# Mutational analysis of a minibinder against a rubrerythrin-domain protein

The target was the rubrerythrin diiron-binding domain-containing protein of an Armatimonadota bacterium.

Target sequence: MTVDAVEVMEEIVTEEPMRNHNHDLIQVLSEKLDGAVRYEVYHEDAEGACEECQKIWEEIKQDDLRHIEMLRNEIIRHVHNNTFD

Starting binder sequence: SSEEERKKLARTYGYVRPLGVAVLRFIEVQAEKNPELAEKYLAYMEEIKGMMDEVDEMFADAKKNPEKIGEYIEIMRDAAVEILDILDDVMHN

All structures and outcomes described here were predicted computationally, and none was measured in a laboratory.

## 1. Positions 15, 25, 33 and 84

The first design changed the starting binder from Y to H at position 15, R to K at position 25, K to Y at position 33 and L to H at position 84. Under these mutations, predicted affinity fell sharply. Binder H15 lacked tyrosine's hydrogen bonds to the backbone of target R19 and D85, Y33 lost the salt bridges to target E40 and E44, and H84 no longer reached target I75. Binder K25 still paired with target D34 but lost target S30. The binder also shifted, and the starting sequence remained the working design.

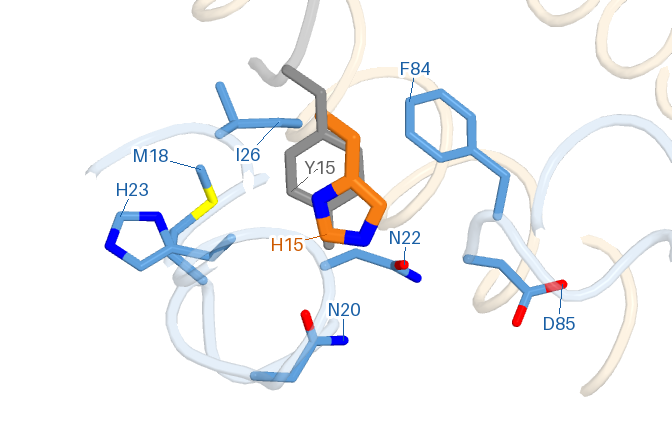
Y to H at position 15 near target N22, H23, F84 and D85, with the old side chain gray, the new one orange and target residues blue. Dashes in these pictures mark polar contacts in a single prediction; the text goes by what most predictions agree on, which may be fewer bonds.

## 2. Positions 10, 19, 33 and 84

Mutating A to D at position 10, L to I at position 19, K to R at position 33 and L to D at position 84 weakened predicted binding. Binder I19 and R33 preserved their predecessors' contacts. In helix 3, binder D84 formed a salt bridge with target R72 but lost target I75, suggesting that charge was a poor substitute for nonpolar packing there.

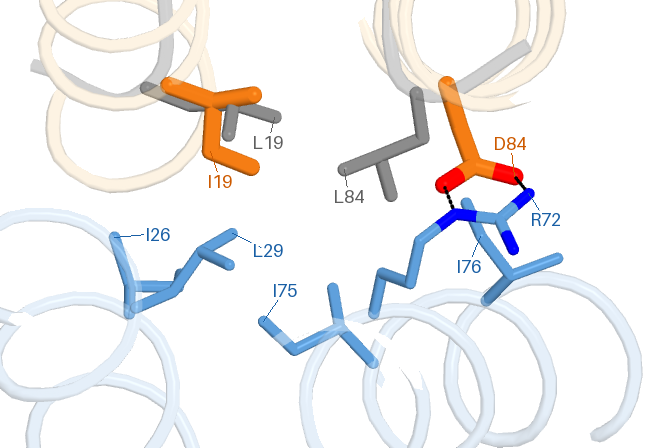
L to D at position 84 and L to I at position 19, with target I26, R72, I75 and I76.

## 3. Positions 19, 33, 77 and 80

The predicted affinity conferred by L to P at position 19, K to R at position 33, R to L at position 77 and A to K at position 80 trailed far behind that of the working design. The binder could not be placed reliably, so contacts offered no explanation. Proline may have distorted helix 1 where leucine had met target I26.

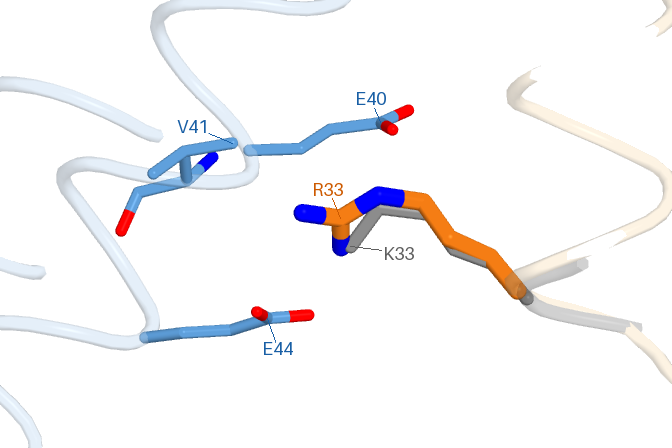
K to R at position 33 near target E40, V41 and E44, with the variant overlaid on the earlier pose.

## 4. Positions 14, 19, 26 and 33

Introducing G to W at position 14, L to K at position 19, F to R at position 26 and K to R at position 33 greatly lowered predicted affinity. Again, no dependable binding arrangement emerged. Binder L19 and F26 had covered target I26, L33 and V37, and placing charges against this hydrophobic surface was one plausible cause.

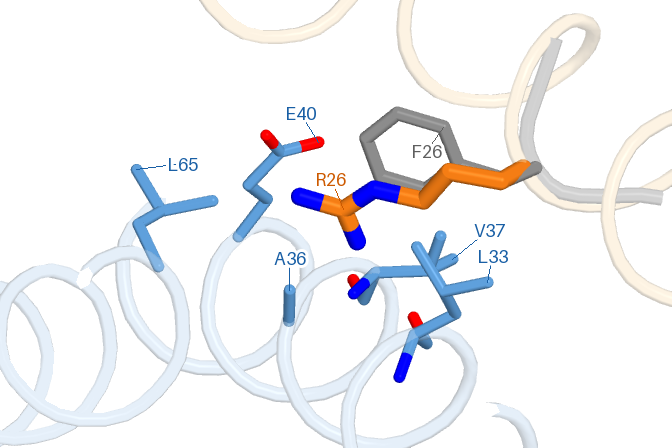
F to R at position 26 near target L33 and V37, with the variant overlaid on the earlier pose.

## 5. Positions 6, 7, 11 and 26

With R to N at position 6, K to L at position 7, R to L at position 11 and F to W at position 26, the binder was expected to underperform the working design. Binder L11 removed a like-charge encounter with target R19, but also the packing against it, while W26 retained target L33 and V37. Losses in helix 3 may have contributed: binder A80 left target F84, and binder D88 lost its salt bridge to target R72.

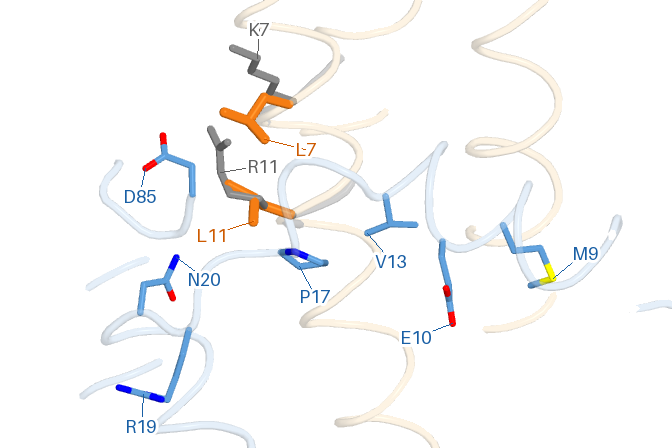
R to L at position 11 and K to L at position 7, with target P17, R19 and D85.

## 6. Positions 16 and 84

With V to I at position 16 and L to V at position 84, predicted binding dropped steeply. Binder I16 made no lasting contact, V84 lost target I75, and the binder moved on the target. Valine is shorter than leucine and less favorable in helices, which may have mattered, although neither mutation was tested alone.

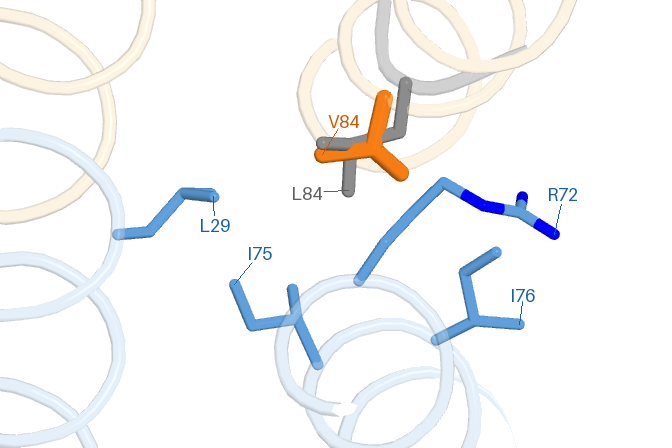
L to V at position 84, with target L29, R72, I75 and I76.

## 7. Positions 19 and 80

Under L to I at position 19 and A to G at position 80, computed affinity went down. Binder I19 still met target I26, whereas G80 lost target F84, and the salt bridge from binder D88 to target R72 disappeared. Alanine's methyl group probably supplied both packing and helix stability.

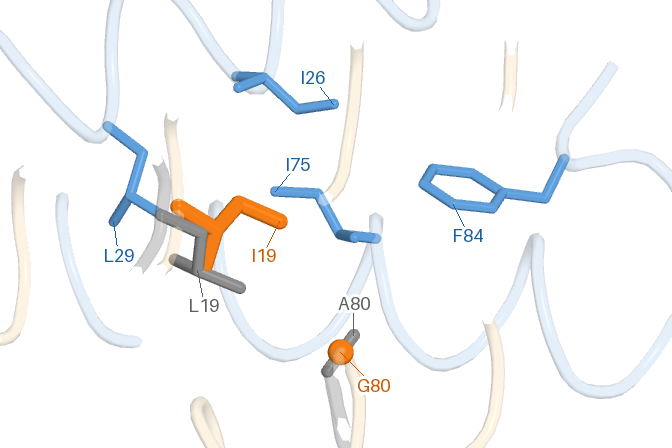
L to I at position 19 and A to G at position 80, with target I26 and F84.

## 8. Positions 15 and 93

Mutating Y to L at position 15 and N to S at position 93 strengthened predicted binding. In helix 1, binder L15 gave up tyrosine's hydrogen bonds yet still lay against target N22, H23, F84 and D85. Terminal position 93 had no stable contact before or after, making leucine the likelier contributor, perhaps because it fitted without burying a hydroxyl group. Both mutations entered the working design.

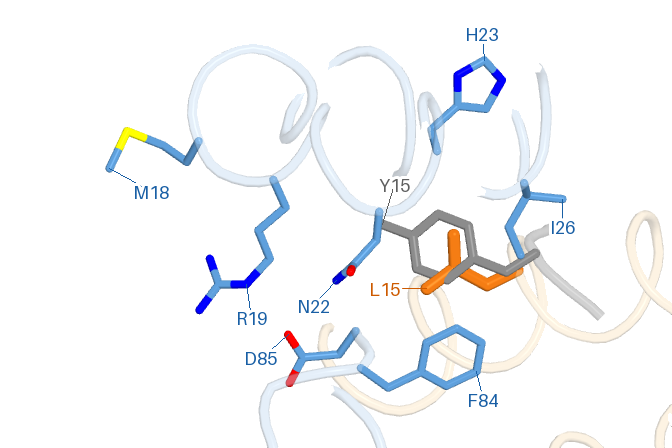
Y to L at position 15, with target N22, H23, F84 and D85.

## 9. Positions 8, 13, 29 and 84

The predicted affinity conferred by K to Q at position 8, Y to F at position 13, V to S at position 29 and L to F at position 84 roughly equaled that of the working design. Binder F84 packed against target R72, I75 and I76 and additionally reached target L29, suggesting room for a larger hydrophobic residue. Binder Q8 gained a hydrogen bond to target D85, while binder F13 lost target V8. None of the mutations was retained.

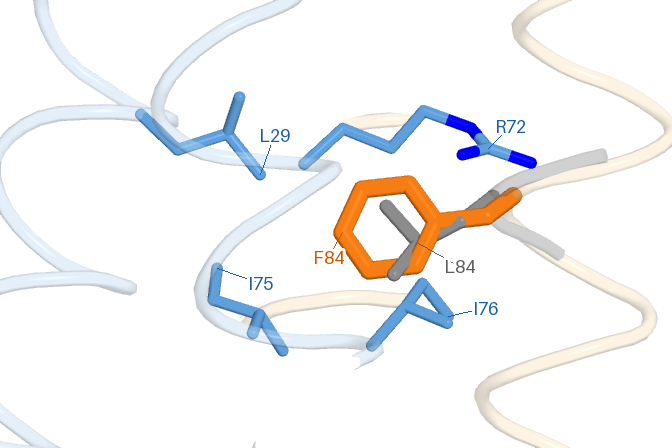
L to F at position 84, with target L29, R72, I75 and I76.

## 10. Positions 12 and 33

Introducing T to V at position 12 and K to I at position 33 kept predicted affinity about level, and the working design stood. Binder V12 rested against target D85, while I33 lost the salt bridges to target E40 and E44. Those bridges may have been worth little, as is common where water competes for charged groups.

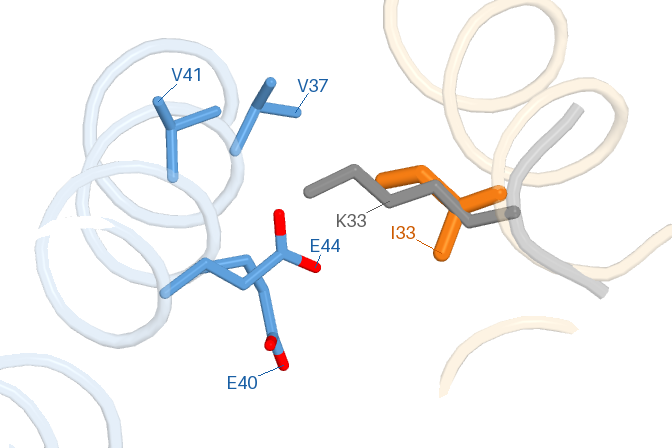
K to I at position 33, with target E40 and E44.

## 11. Positions 15 and 84

With L to F at position 15 and L to A at position 84, the binder was expected to bind far more weakly than the working design. Binder F15 exchanged target H23 and D85 for I26 and I75. Binder A84 kept a backbone hydrogen bond to target R72 but packed only against target I76. This echoed earlier losses of packing at position 84, although the new ring at position 15 may have shared responsibility.

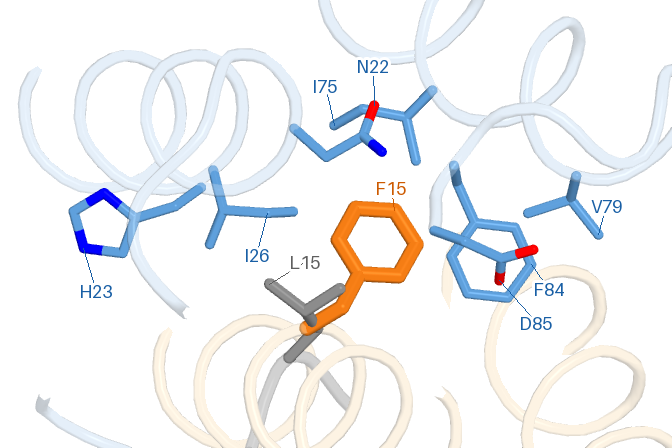
L to F at position 15, with target N22, I26, I75 and F84.

## 12. Positions 10, 12, 15 and 59

With A to I at position 10, T to Y at position 12, L to V at position 15 and F to L at position 59, modelled binding declined greatly. Binder I10 gained packing against target V8, I12 and M18, and binder Y12 hydrogen-bonded to the backbone of target F84. However, binder V15 lost target N22, H23 and D85, suggesting that valine was too short for this site.

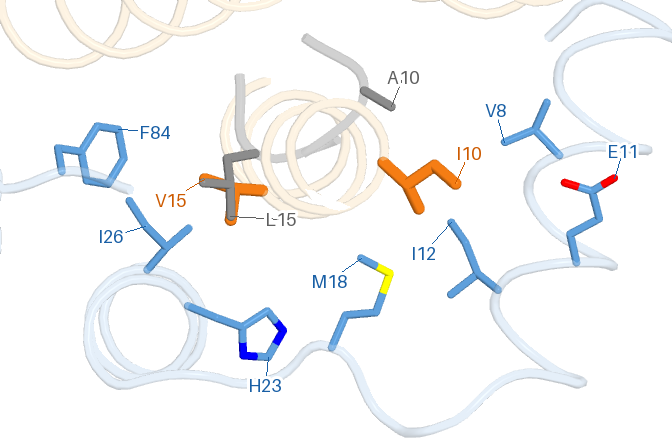
L to V at position 15 and A to I at position 10, with target V8, I12, M18, I26 and F84.

## 13. Positions 16, 18, 27 and 33

Under V to T at position 16, P to M at position 18, I to V at position 27 and K to R at position 33, predicted affinity rose. Binder P18 had touched only target I26, whereas methionine also reached target M18, H23 and Q27. Contacts at the other three positions were unchanged, and binder T12 gained a hydrogen bond to the backbone of target F84. Methionine plausibly added packing and regularized helix 1, but its effect was not isolated. All four mutations entered the working design.

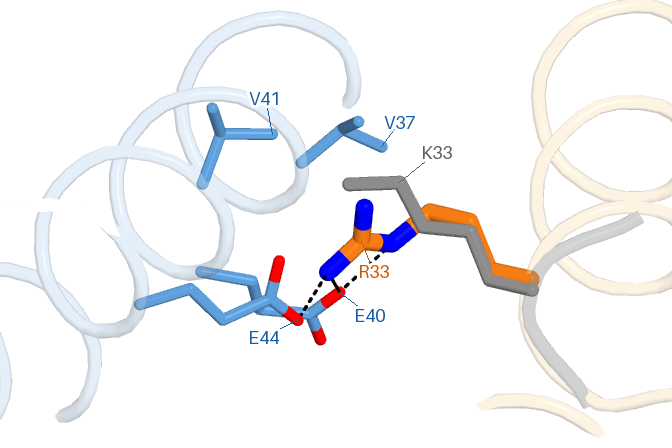
K to R at position 33 near target E40 and E44, with the old binder overlaid on the new pose.

## 14. Positions 19 and 80

Mutating L to I at position 19 and A to E at position 80 weakened predicted binding. Both new side chains touched target F84, but binder T12 lost its hold on that residue and binder M18 lost target Q27. Glutamate may have suited the aromatic site poorly. Isoleucine at position 19 had also appeared in two earlier weaker designs and could not be excluded as a cause.

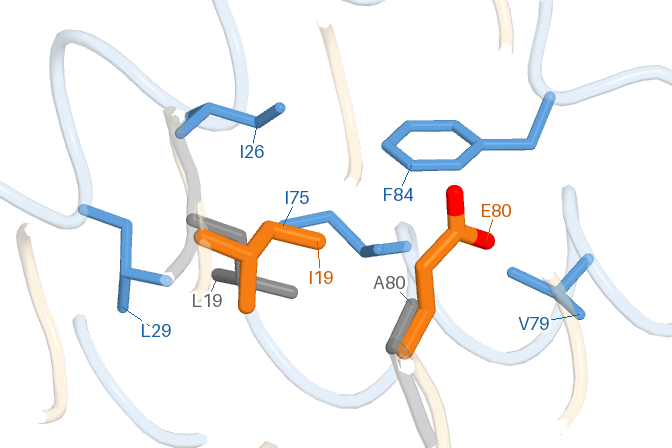
L to I at position 19 and A to E at position 80, with target I26, V79 and F84.

## 15. Positions 21 and 46

The computed affinity conferred by V to Q at position 21 and E to D at position 46 approximately matched that of the working design. Neither position, in binder helices 1 and 2 respectively, consistently touched the target, which probably explained the tolerance. Neither mutation was kept.

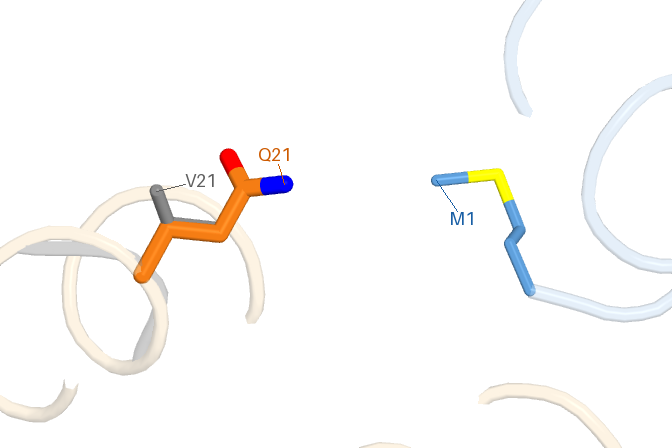
V to Q at position 21, with target M1.

## 16. Positions 77 and 80

Introducing R to Y at position 77 and A to R at position 80 lowered predicted affinity. Both new residues engaged target D85, tyrosine through hydrogen bonds and arginine through a salt bridge. However, position 77 lost target N82, position 80 lost target F84, and the binder shifted. The new polar contacts apparently did not repay that rearrangement.

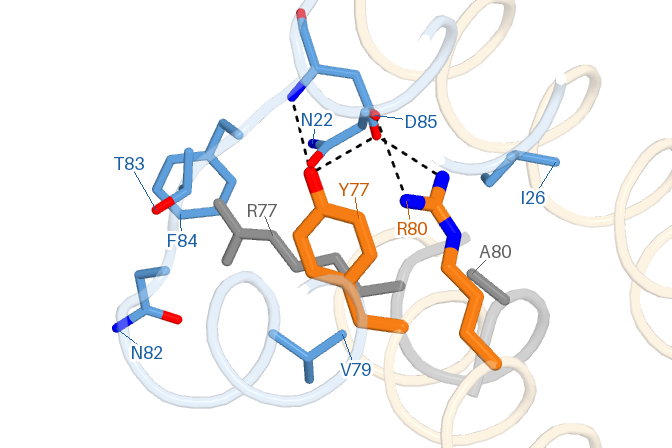
R to Y at position 77 and A to R at position 80, with target V79, N82, F84 and D85.

## 17. Positions 25, 33, 85 and 87

With R to L at position 25, R to F at position 33, D to Q at position 85 and L to Y at position 87, the binder was predicted to fall far short of the working design. The first three mutations removed salt bridges to target D34, E40, E44 and R72, along with a hydrogen bond to target S30. Binder Y87 traded target L29 for I68 and R72. The combined polar losses probably mattered, though design 10 suggested that those at position 33 were tolerable.

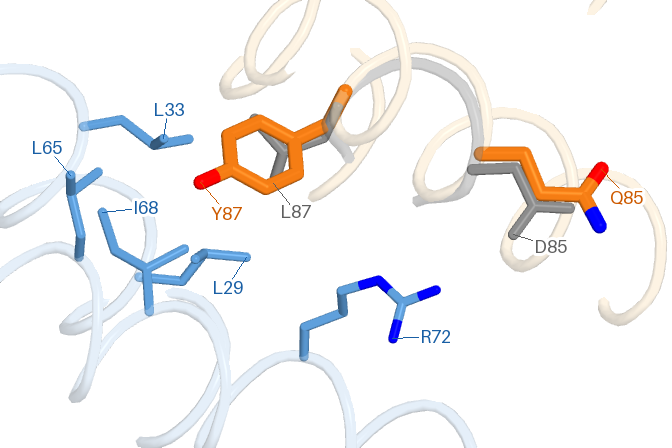
L to Y at position 87 and D to Q at position 85, with target L29, L33, I68 and R72.

## 18. Positions 11 and 13

With R to E at position 11 and Y to R at position 13, predicted binding stayed about the same. Binder E11 relieved the like-charge approach to target R19 and hydrogen-bonded to the backbone of target M18, while binder R13 made no persistent contact. Lost packing at binder K7 and T12 may have offset these gains, and the mutations were not adopted.

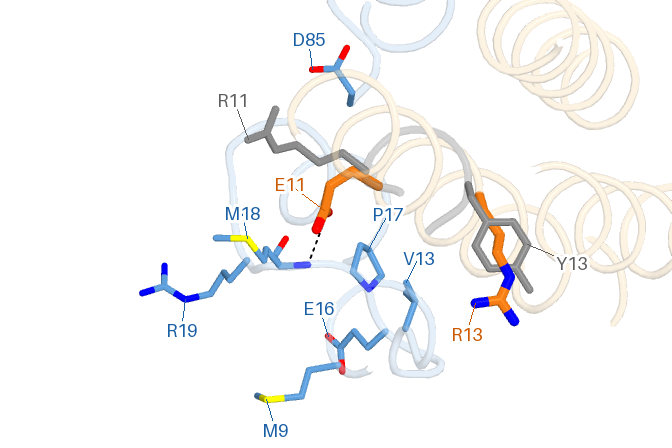
R to E at position 11 and Y to R at position 13, with target M9, M18, R19 and D85.

## The final design and the target's preferences

Design 13 was the best overall, combining its four mutations with the two from design 8. Its interface was predicted with confidence, and it was expected to bind better than the starting sequence.

Final binder sequence: SSEEERKKLARTYGLTRMLGVAVLRFVEVQAERNPELAEKYLAYMEEIKGMMDEVDEMFADAKKNPEKIGEYIEIMRDAAVEILDILDDVMHS

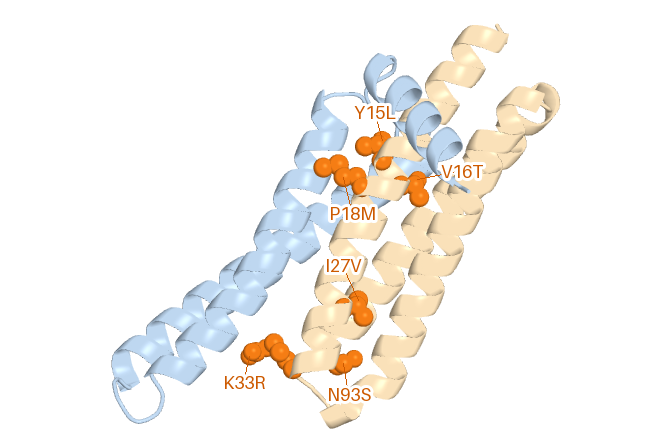
The final complex, with the target pale blue, the binder pale orange and side chains differing from the start shown as orange spheres.

The predictions favored a largely hydrophobic interface carried by binder helices 1 and 3, although mutations always came in groups and individual preferences remained inferences. In helix 1, they favored leucine at position 15 against target N22 and F84, methionine at position 18 across target H23, I26 and Q27, and the nonpolar L19 and F26 over target I26, L33 and V37. In helix 3, they favored a small alanine at position 80 beside target F84 and a large hydrophobic residue, leucine or phenylalanine, at position 84 to reach target I75.

Around this core, the favored designs retained binder R25 against target S30 and D34, binder R77 against target N82, and binder D85 against target R72. The positive charge at position 33 appeared more dispensable. The predictions disfavored designs with short or polar residues at position 84, glycine or charged residues at position 80, replacements for binder L19, or several salt bridges removed together.